Side-chain changes in a minibinder against a bacterial DUF523 domain-containing protein

The site on this bacterial DUF523 domain-containing protein poses two chemical problems at once. Its strands offer backbone groups that need well-aligned hydrogen-bond partners, while its helices offer largely nonpolar surface that needs side chains of matching shape. A 72-residue minibinder has to satisfy both. All structures and binding effects described here are computed, not measured, and may be mistaken.

Target: MQALGAEGRALAFCPEVAGGLPTPRPPAERQGERVVTESGLDVTAEFDRGAALALALCQQQDIRFALLKEGSPSCGSGRIYNGRFEGVSLAGEGKTTALLRRHGIAVFSEDQLPELASALALAACGSV

Starting binder: QNAGFRPFIAFKGEEVTPENFGRTLVRIARLVYERIKGSPAARARFRRQMARATDSPRVRAYLAREVERIMQ

Predicted starting complex, target first:
Amino acid sequence: MQALGAEGRALAFCPEVAGGLPTPRPPAERQGERVVTESGLDVTAEFDRGAALALALCQQQDIRFALLKEGSPSCGSGRIYNGRFEGVSLAGEGKTTALLRRHGIAVFSEDQLPELASALALAACGSV
Amino acid sequence: QNAGFRPFIAFKGEEVTPENFGRTLVRIARLVYERIKGSPAARARFRRQMARATDSPRVRAYLAREVERIMQ
């Protein structure tokens, strides 16, 4: 298919900004289903909105692979901070990561670039 | 057939800039090339895909220069 080159494009998106959070912004950590800033402000709605927008973008653009920042309450793929603002992480995933994975999108962190590259190389080989 | 072959990059707490997006794409491109460079057909496909990897003219130009270095 001659359209294949136009369809292999990479897109950039920040779920936190898209969900209405400023740049820069206070640190936030996940507390169960909530996301709270260090000062106690509840920003769950912004994080959920950003996750939904990220999924919508992926579905609209037929994106199957995501590279997301590890440790983030939005984007953590294997670790998130524990919600106590003490620099301690635990096994878990951010809200955007959880939503994307539930919809079949493969999520990798910056620590997993070799794994992402392998997945992309395999997908490219299978396209013909 | 490469319609679902798009990285999606999110940066916690950062604006996405042409500079950081381009550097990330080059890191990924280098790793992909190492995995497919043994096949002439895959190398040709890689070059075509990288030429069209982004709509940003600045990032596209940067990526094109780096891809030529990667493939040398």

Initially, the binder's first strand pairs with target L11, F13, F65 and L67. Binder F8 occupies a hydrophobic pocket lined by target residues including F13, A54, L57 and C58, and the binder's first helix lies along the target helix spanning L113 to A121. Each variant is made from, and compared with, the running best. Substitutions always refer to the binder.

R35Y leaves computed binding about the same. In the first helix, R35 lies against target A117 and A121 and hydrogen-bonds to S118 and the P114 backbone. Tyrosine makes no lasting contact, and the binder adopts a different pose. The contacts do not explain why this loss costs so little. The starting design remains the running best.

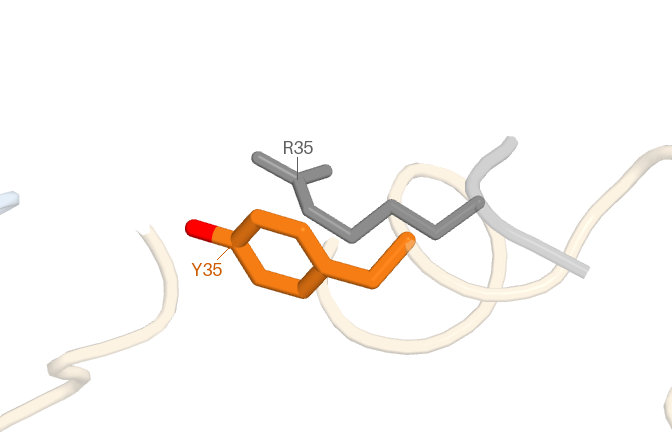
R35Y, with the old binder overlaid on the new pose and no target residue near enough to draw; close-ups show old side chains in gray, new ones in orange and target residues in blue. Dashes in these pictures mark polar contacts in a single prediction; the text follows the consensus of the predictions, so the two can differ.

R45W is predicted to diminish binding greatly. R45, in the second helix, only grazes target A124, and the tryptophan variant cannot be placed reliably on the target. A bulky, rigid ring may be hard to accommodate here, although so slight an original contact explains little. The substitution is dropped.

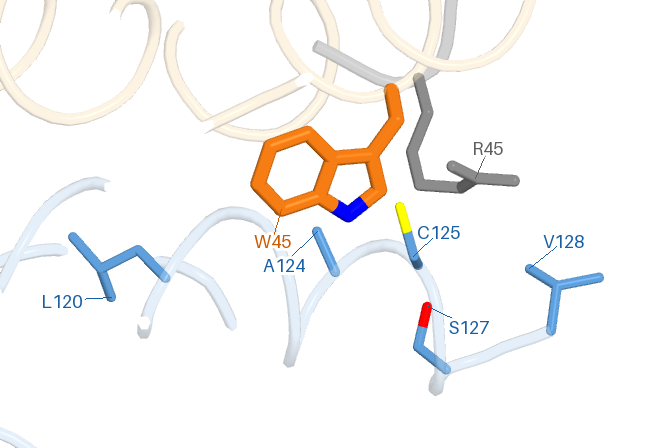
R45W, overlaid on the earlier pose, near target L120, A124 and C125.

With F8Y+F11M+T24N, computed binding goes down. Y8 leaves the pocket for target A10 and F65 and pairs with L11, while M11 takes over the backbone bond to target L67. N24, in the first helix, leans more firmly on L67. A hydroxyl group plausibly suits the nonpolar pocket poorly, but its effect cannot be separated from the other changes. None is kept.

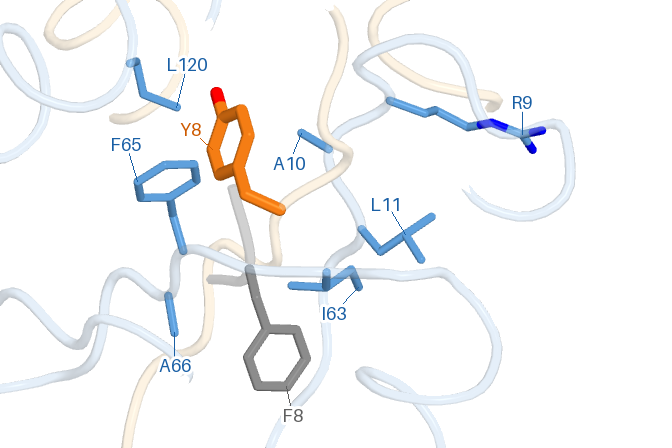
F8Y with target A10, L11, F65 and nearby residues.

L31I is strongly disfavored by the calculation. L31 rests against target L113 and A117, whereas the isoleucine variant has no dependable bound arrangement. The two side chains are the same size, so shape is the likely issue: isoleucine branches next to the backbone, which can strain helical packing. Leucine stays.

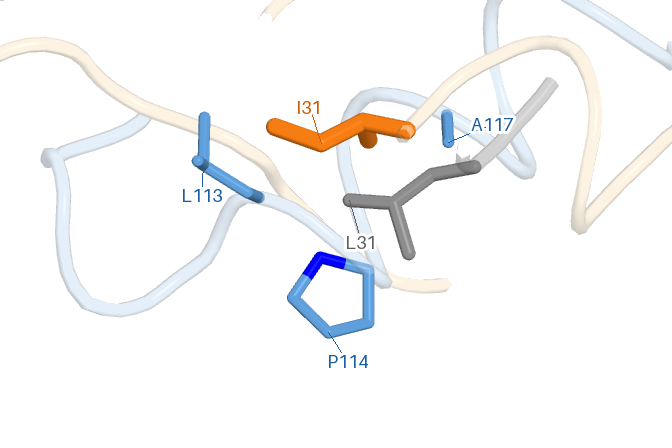
L31I, overlaid on the earlier pose, beside target L113, P114 and A117.

A3L makes no appreciable difference to predicted binding. A3, in the N-terminal loop, has no persistent target contact, and leucine merely brushes target R64. The extra nonpolar surface apparently finds little to cover, and it is not retained.

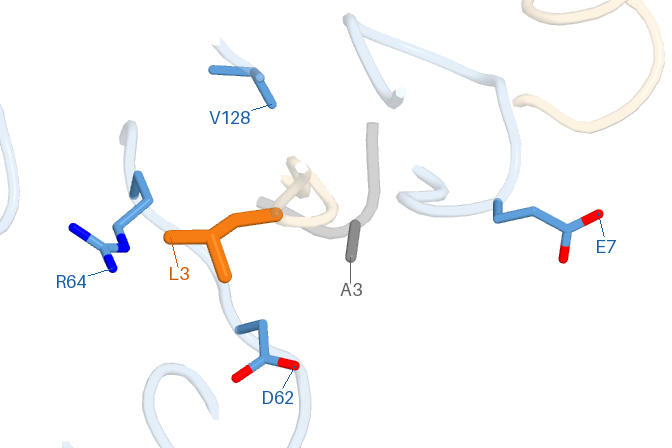
A3L near target E7, D62, R64 and V128.

The A10I variant is predicted to bind more tightly and becomes the running best. Binder A10 makes only a backbone bond to target L67. I10 instead pairs with target L11 and F13 and sets its side chain against L67. The strand thus changes register: binder F8 now pairs with target R9 and L11, and binder F11 fills the pocket. Isoleucine probably helps because its branching suits a strand and adds nonpolar contact.

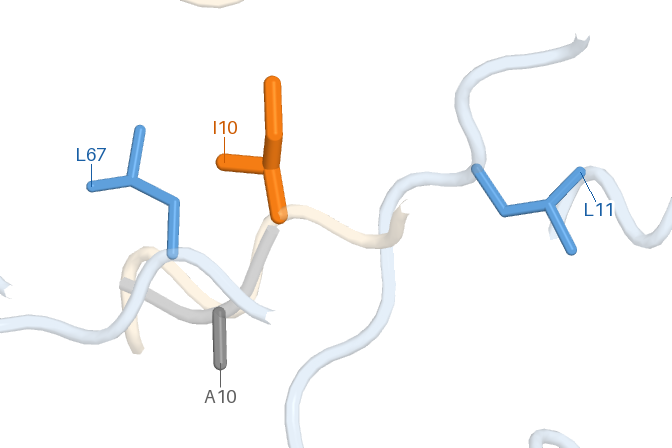
A10I with target L11 and L67, the old binder overlaid on the new pose.

Computed binding is essentially unchanged by V16Y+R27V+R45L. The loop residue at 16 trades a faint contact with target A12 for one with E110, V27 touches target L113 as arginine did, and position 45 stays clear of the target. These positions appear to contribute little in this pose. The A10I design remains the running best.

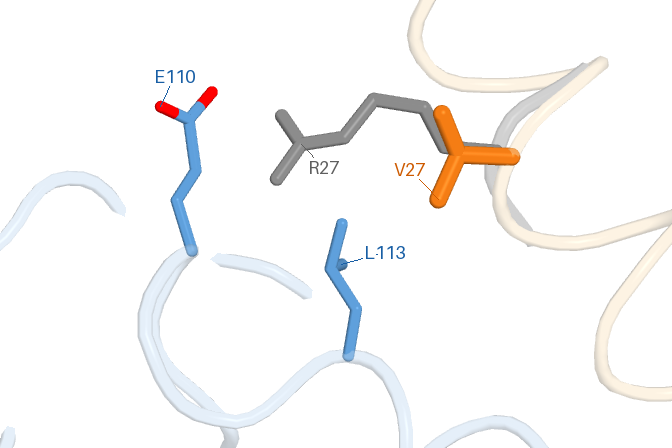
R27V beside target E110 and L113.

F8R+F11L+K12Q sends computed binding sharply down. The pose shifts, and R8 trades nonpolar contacts with target A10, F65 and L120 for a place near F13 and K69, forming a salt bridge with E16. Position 11 leaves the pocket for target A10 and F65, and Q12 loses the lysine's salt bridge to target E110. The new charge pair seemingly cannot repay this rearrangement, and the set is discarded.

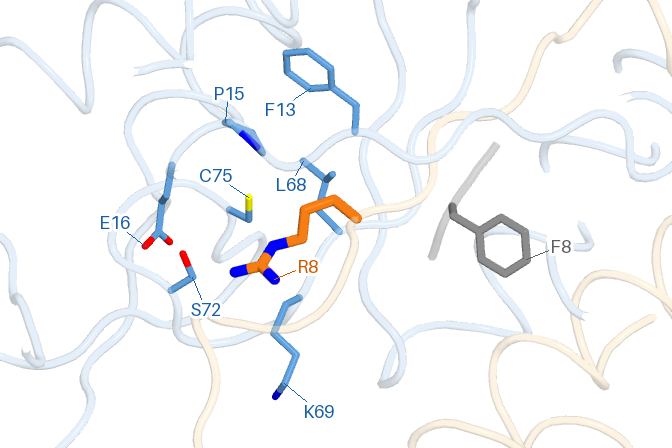
F8R among target F13, P15, E16 and K69, the old binder overlaid on the new pose.

The calculation also heavily disfavors V16S+L25V+R27L, which yields no trustworthy complex. Beforehand, V16 grazes target A12, while L25 and R27 in the first helix touch target A10 and L113, respectively. Positions 16 and 27 have already tolerated other residues, so suspicion falls on the shorter, branched V25, though it is not tested alone. Nothing is carried forward.

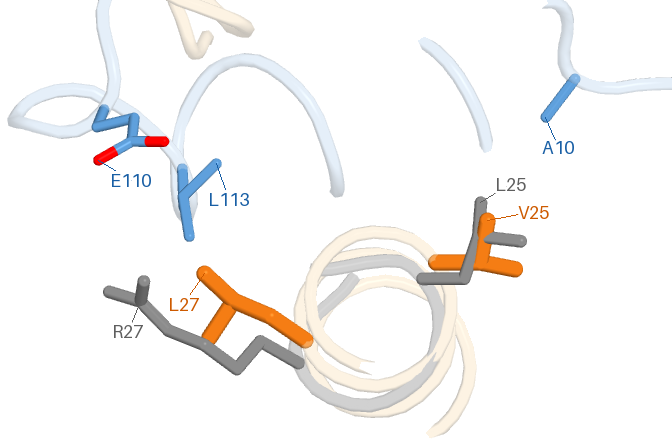
R27L and L25V, overlaid on the earlier pose, near target A10, E110 and L113.

I10V+F21K+I28L is predicted to bind far more weakly, and its position on the target is uncertain. All three original residues make nonpolar contacts: I10 with target L67, F21 with A10, L11 and A12, and I28 with L116. A charged lysine on that strand surface is a plausible liability, but shortening I10 or reshaping I28 could also matter. The running best stands.

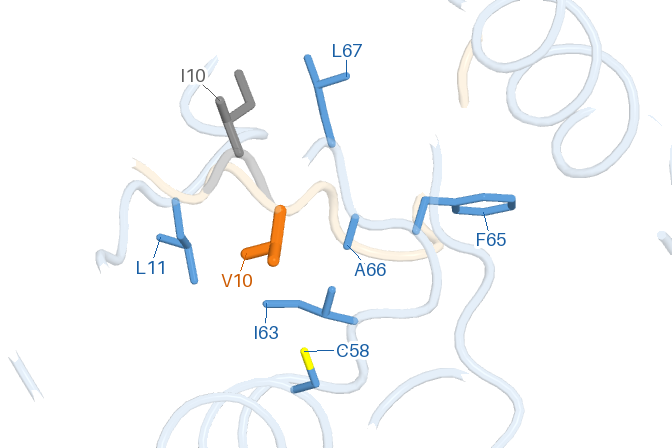
I10V with target L11, F65, L67 and neighboring residues.

P7V is predicted to boost binding, giving a new running best. At the start of the strand, P7 touches target E7 and I63. V7 forms backbone bonds with target R9 and L11 and contacts A10, L116 and L120. The pose shifts, returning binder F8 to the pocket. Proline lacks a backbone NH, so valine likely helps by allowing fuller strand pairing while reaching the target helix.

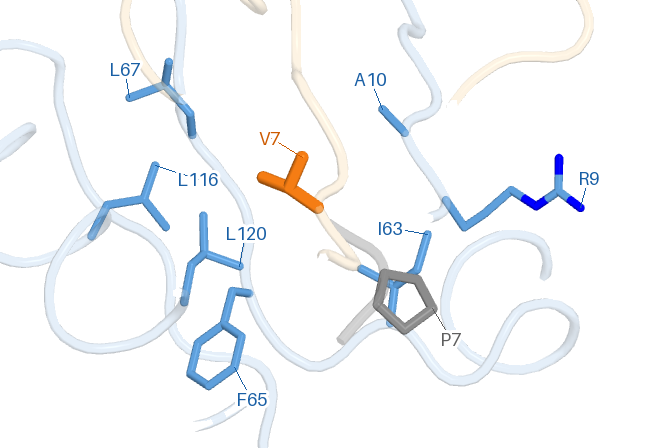
P7V with target R9, A10, L116 and L120, the old binder overlaid on the new pose.

V16M has no clear effect on computed binding. Methionine keeps valine's contacts with target A12 and F13 and extends to C14. Nearby, binder E14 gains a salt bridge with target R25 while binder E15 loses touch with T23. These loop changes may offset one another, and valine is retained.

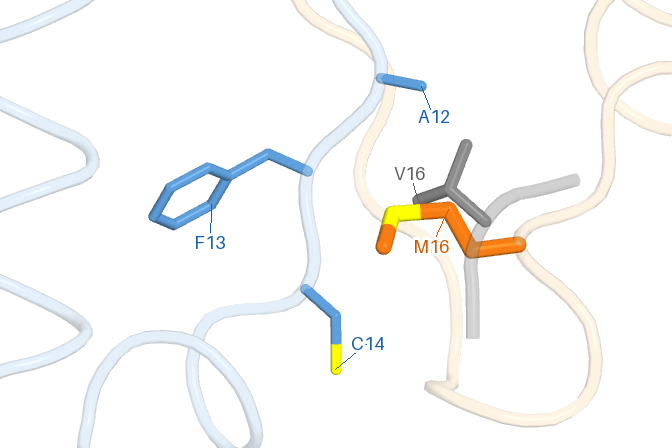
V16M beside target A12, F13 and C14.

Computed binding falls with A3E+F21L+A53L. E3 loosens the contact with target A123, and L21 still reaches target A12 but no longer A10 or L11. In a later loop, L53 keeps its backbone bond to target A10 and adds contact with R9 and A10. Losing the broad phenyl ring may outweigh that gain, although the substitutions are not separated. The set is dropped.

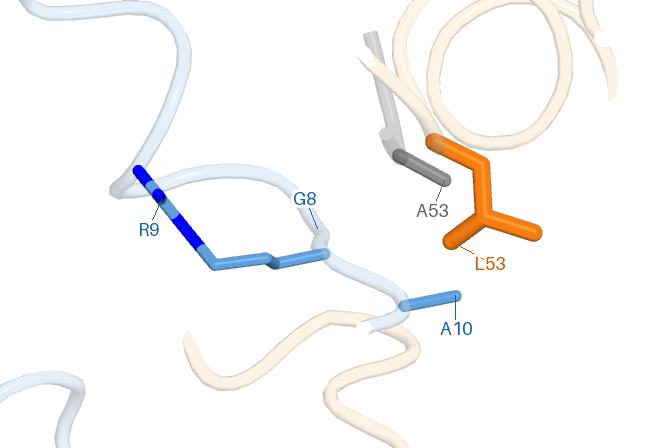
A53L against target G8, R9 and A10.

I36P is predicted to cause a large loss of binding. I36 covers target A121 and C125, and with proline no reliable pose emerges. Proline removes both the long nonpolar side chain and a backbone hydrogen-bond donor, probably distorting this end of the first helix. Isoleucine stays.

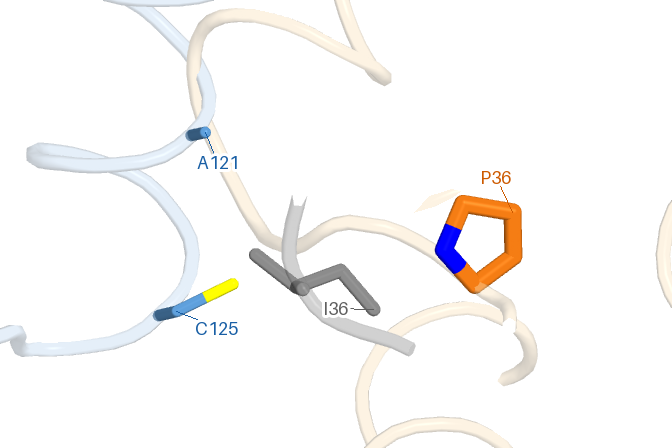
I36P, overlaid on the earlier pose, beside target A121 and C125.

The F11N+L31H+R45H variant is expected to bind much more weakly. N11 hydrogen-bonds to target S72 but gives up phenylalanine's contacts with A12 and K69 and its pairing with F13. H31 keeps target L113 but exchanges A117 for P114, and H45 loses arginine's hydrogen bond to the target C125 backbone. The pose shifts, pulling binder V7 off target A10 and L116. Polar replacements for nonpolar contacts are a likely cause, and none is adopted.

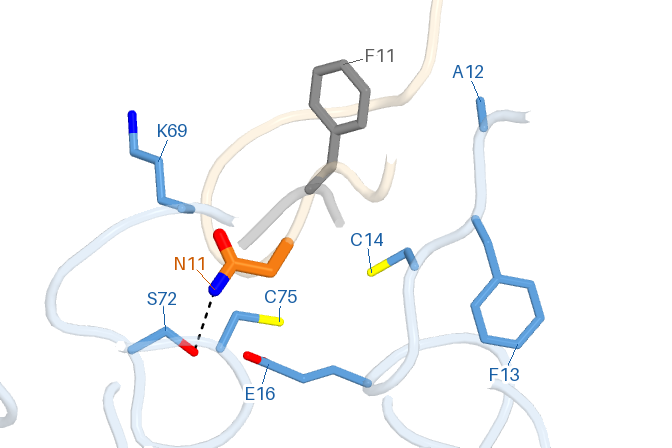
F11N with target A12, F13, K69 and S72.

F8L+K12A+A53V is favored by the calculation and becomes the running best. L8 holds the pocket through target L11, F13, L57 and C58 and keeps the backbone bonds to F65 and L67, though it no longer reaches A54, I63 or A66. Binder A12 still touches target C75 but loses the bonds to K69 and G71. V53 retains its backbone bond to target A10 and adds contact with G8, R9 and A10. That added packing could explain the gain, but no variant isolates it.

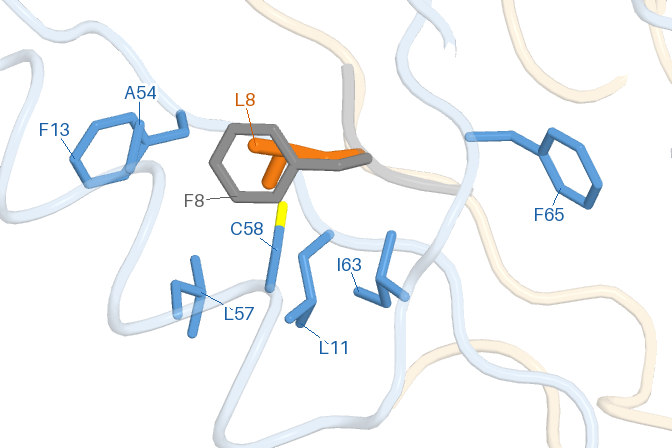
F8L in the pocket formed by target L11, F13, L57, C58 and their neighbors.

F11Y+L31I+V32A is predicted to diminish binding. Y11 reproduces the contacts of phenylalanine. I31 keeps target L113 and A117 and adds P114, so isoleucine can be accommodated in this context, but A32 no longer reaches target A121. Binder I28 moves off target L116, and R35 loses its bond to the target P114 backbone. A less snug fit between the helices is a reasonable inference, and the set is not kept.

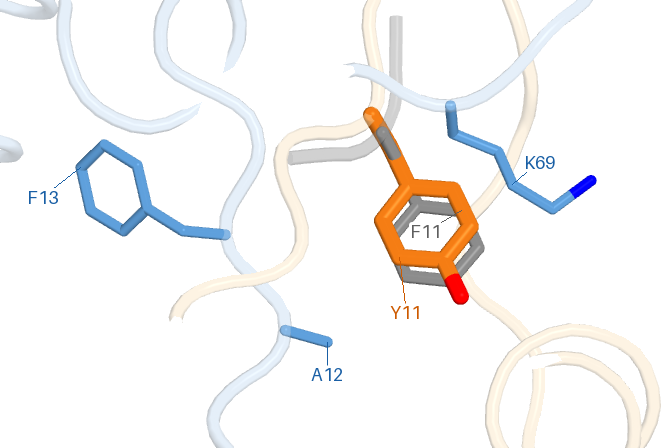
F11Y beside target A12, F13 and K69.

The best design overall carries P7V+F8L+A10I+K12A+A53V. It is predicted to bind far more tightly than the starting design, and its interface is modelled with confidence.

Final binder: QNAGFRVLIIFAGEEVTPENFGRTLVRIARLVYERIKGSPAARARFRRQMARVTDSPRVRAYLAREVERIMQ

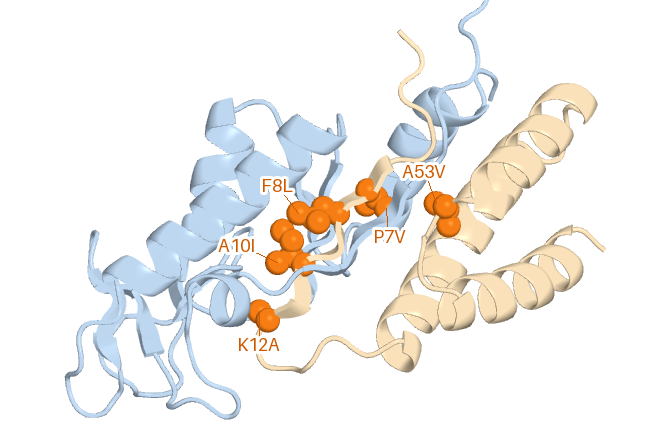
The final complex, with the target in pale blue, the binder in pale orange and side chains that differ from the start as orange spheres.

For this target, the predictions favor a binder strand that pairs with R9, L11 and F13 on one side and F65, L67 and K69 on the other. Branched nonpolar residues suit it, with valine at binder position 7 and isoleucine at 10 each supported by a single substitution. Position 8 fills the pocket with leucine or phenylalanine, and F11 lies against target A12 and K69. Valine at 53 extends contact along the target strand, though its benefit, like that of L8 and A12, is seen only in combination.

The predictions also favor keeping the nonpolar face of the first helix: binder F21 and L25 against the target strand, and I28, L31, V32 and I36 along target L113 to C125. Binder positions 3, 16, 27 and 35 appear more tolerant. Proline at 7 or 36, isoleucine at 31 and tryptophan at 45 are disfavored. On the weaker evidence of combined substitutions, so are polar or charged residues at 8, 11, 21 and 31, and shorter side chains at 21, 25 and 32.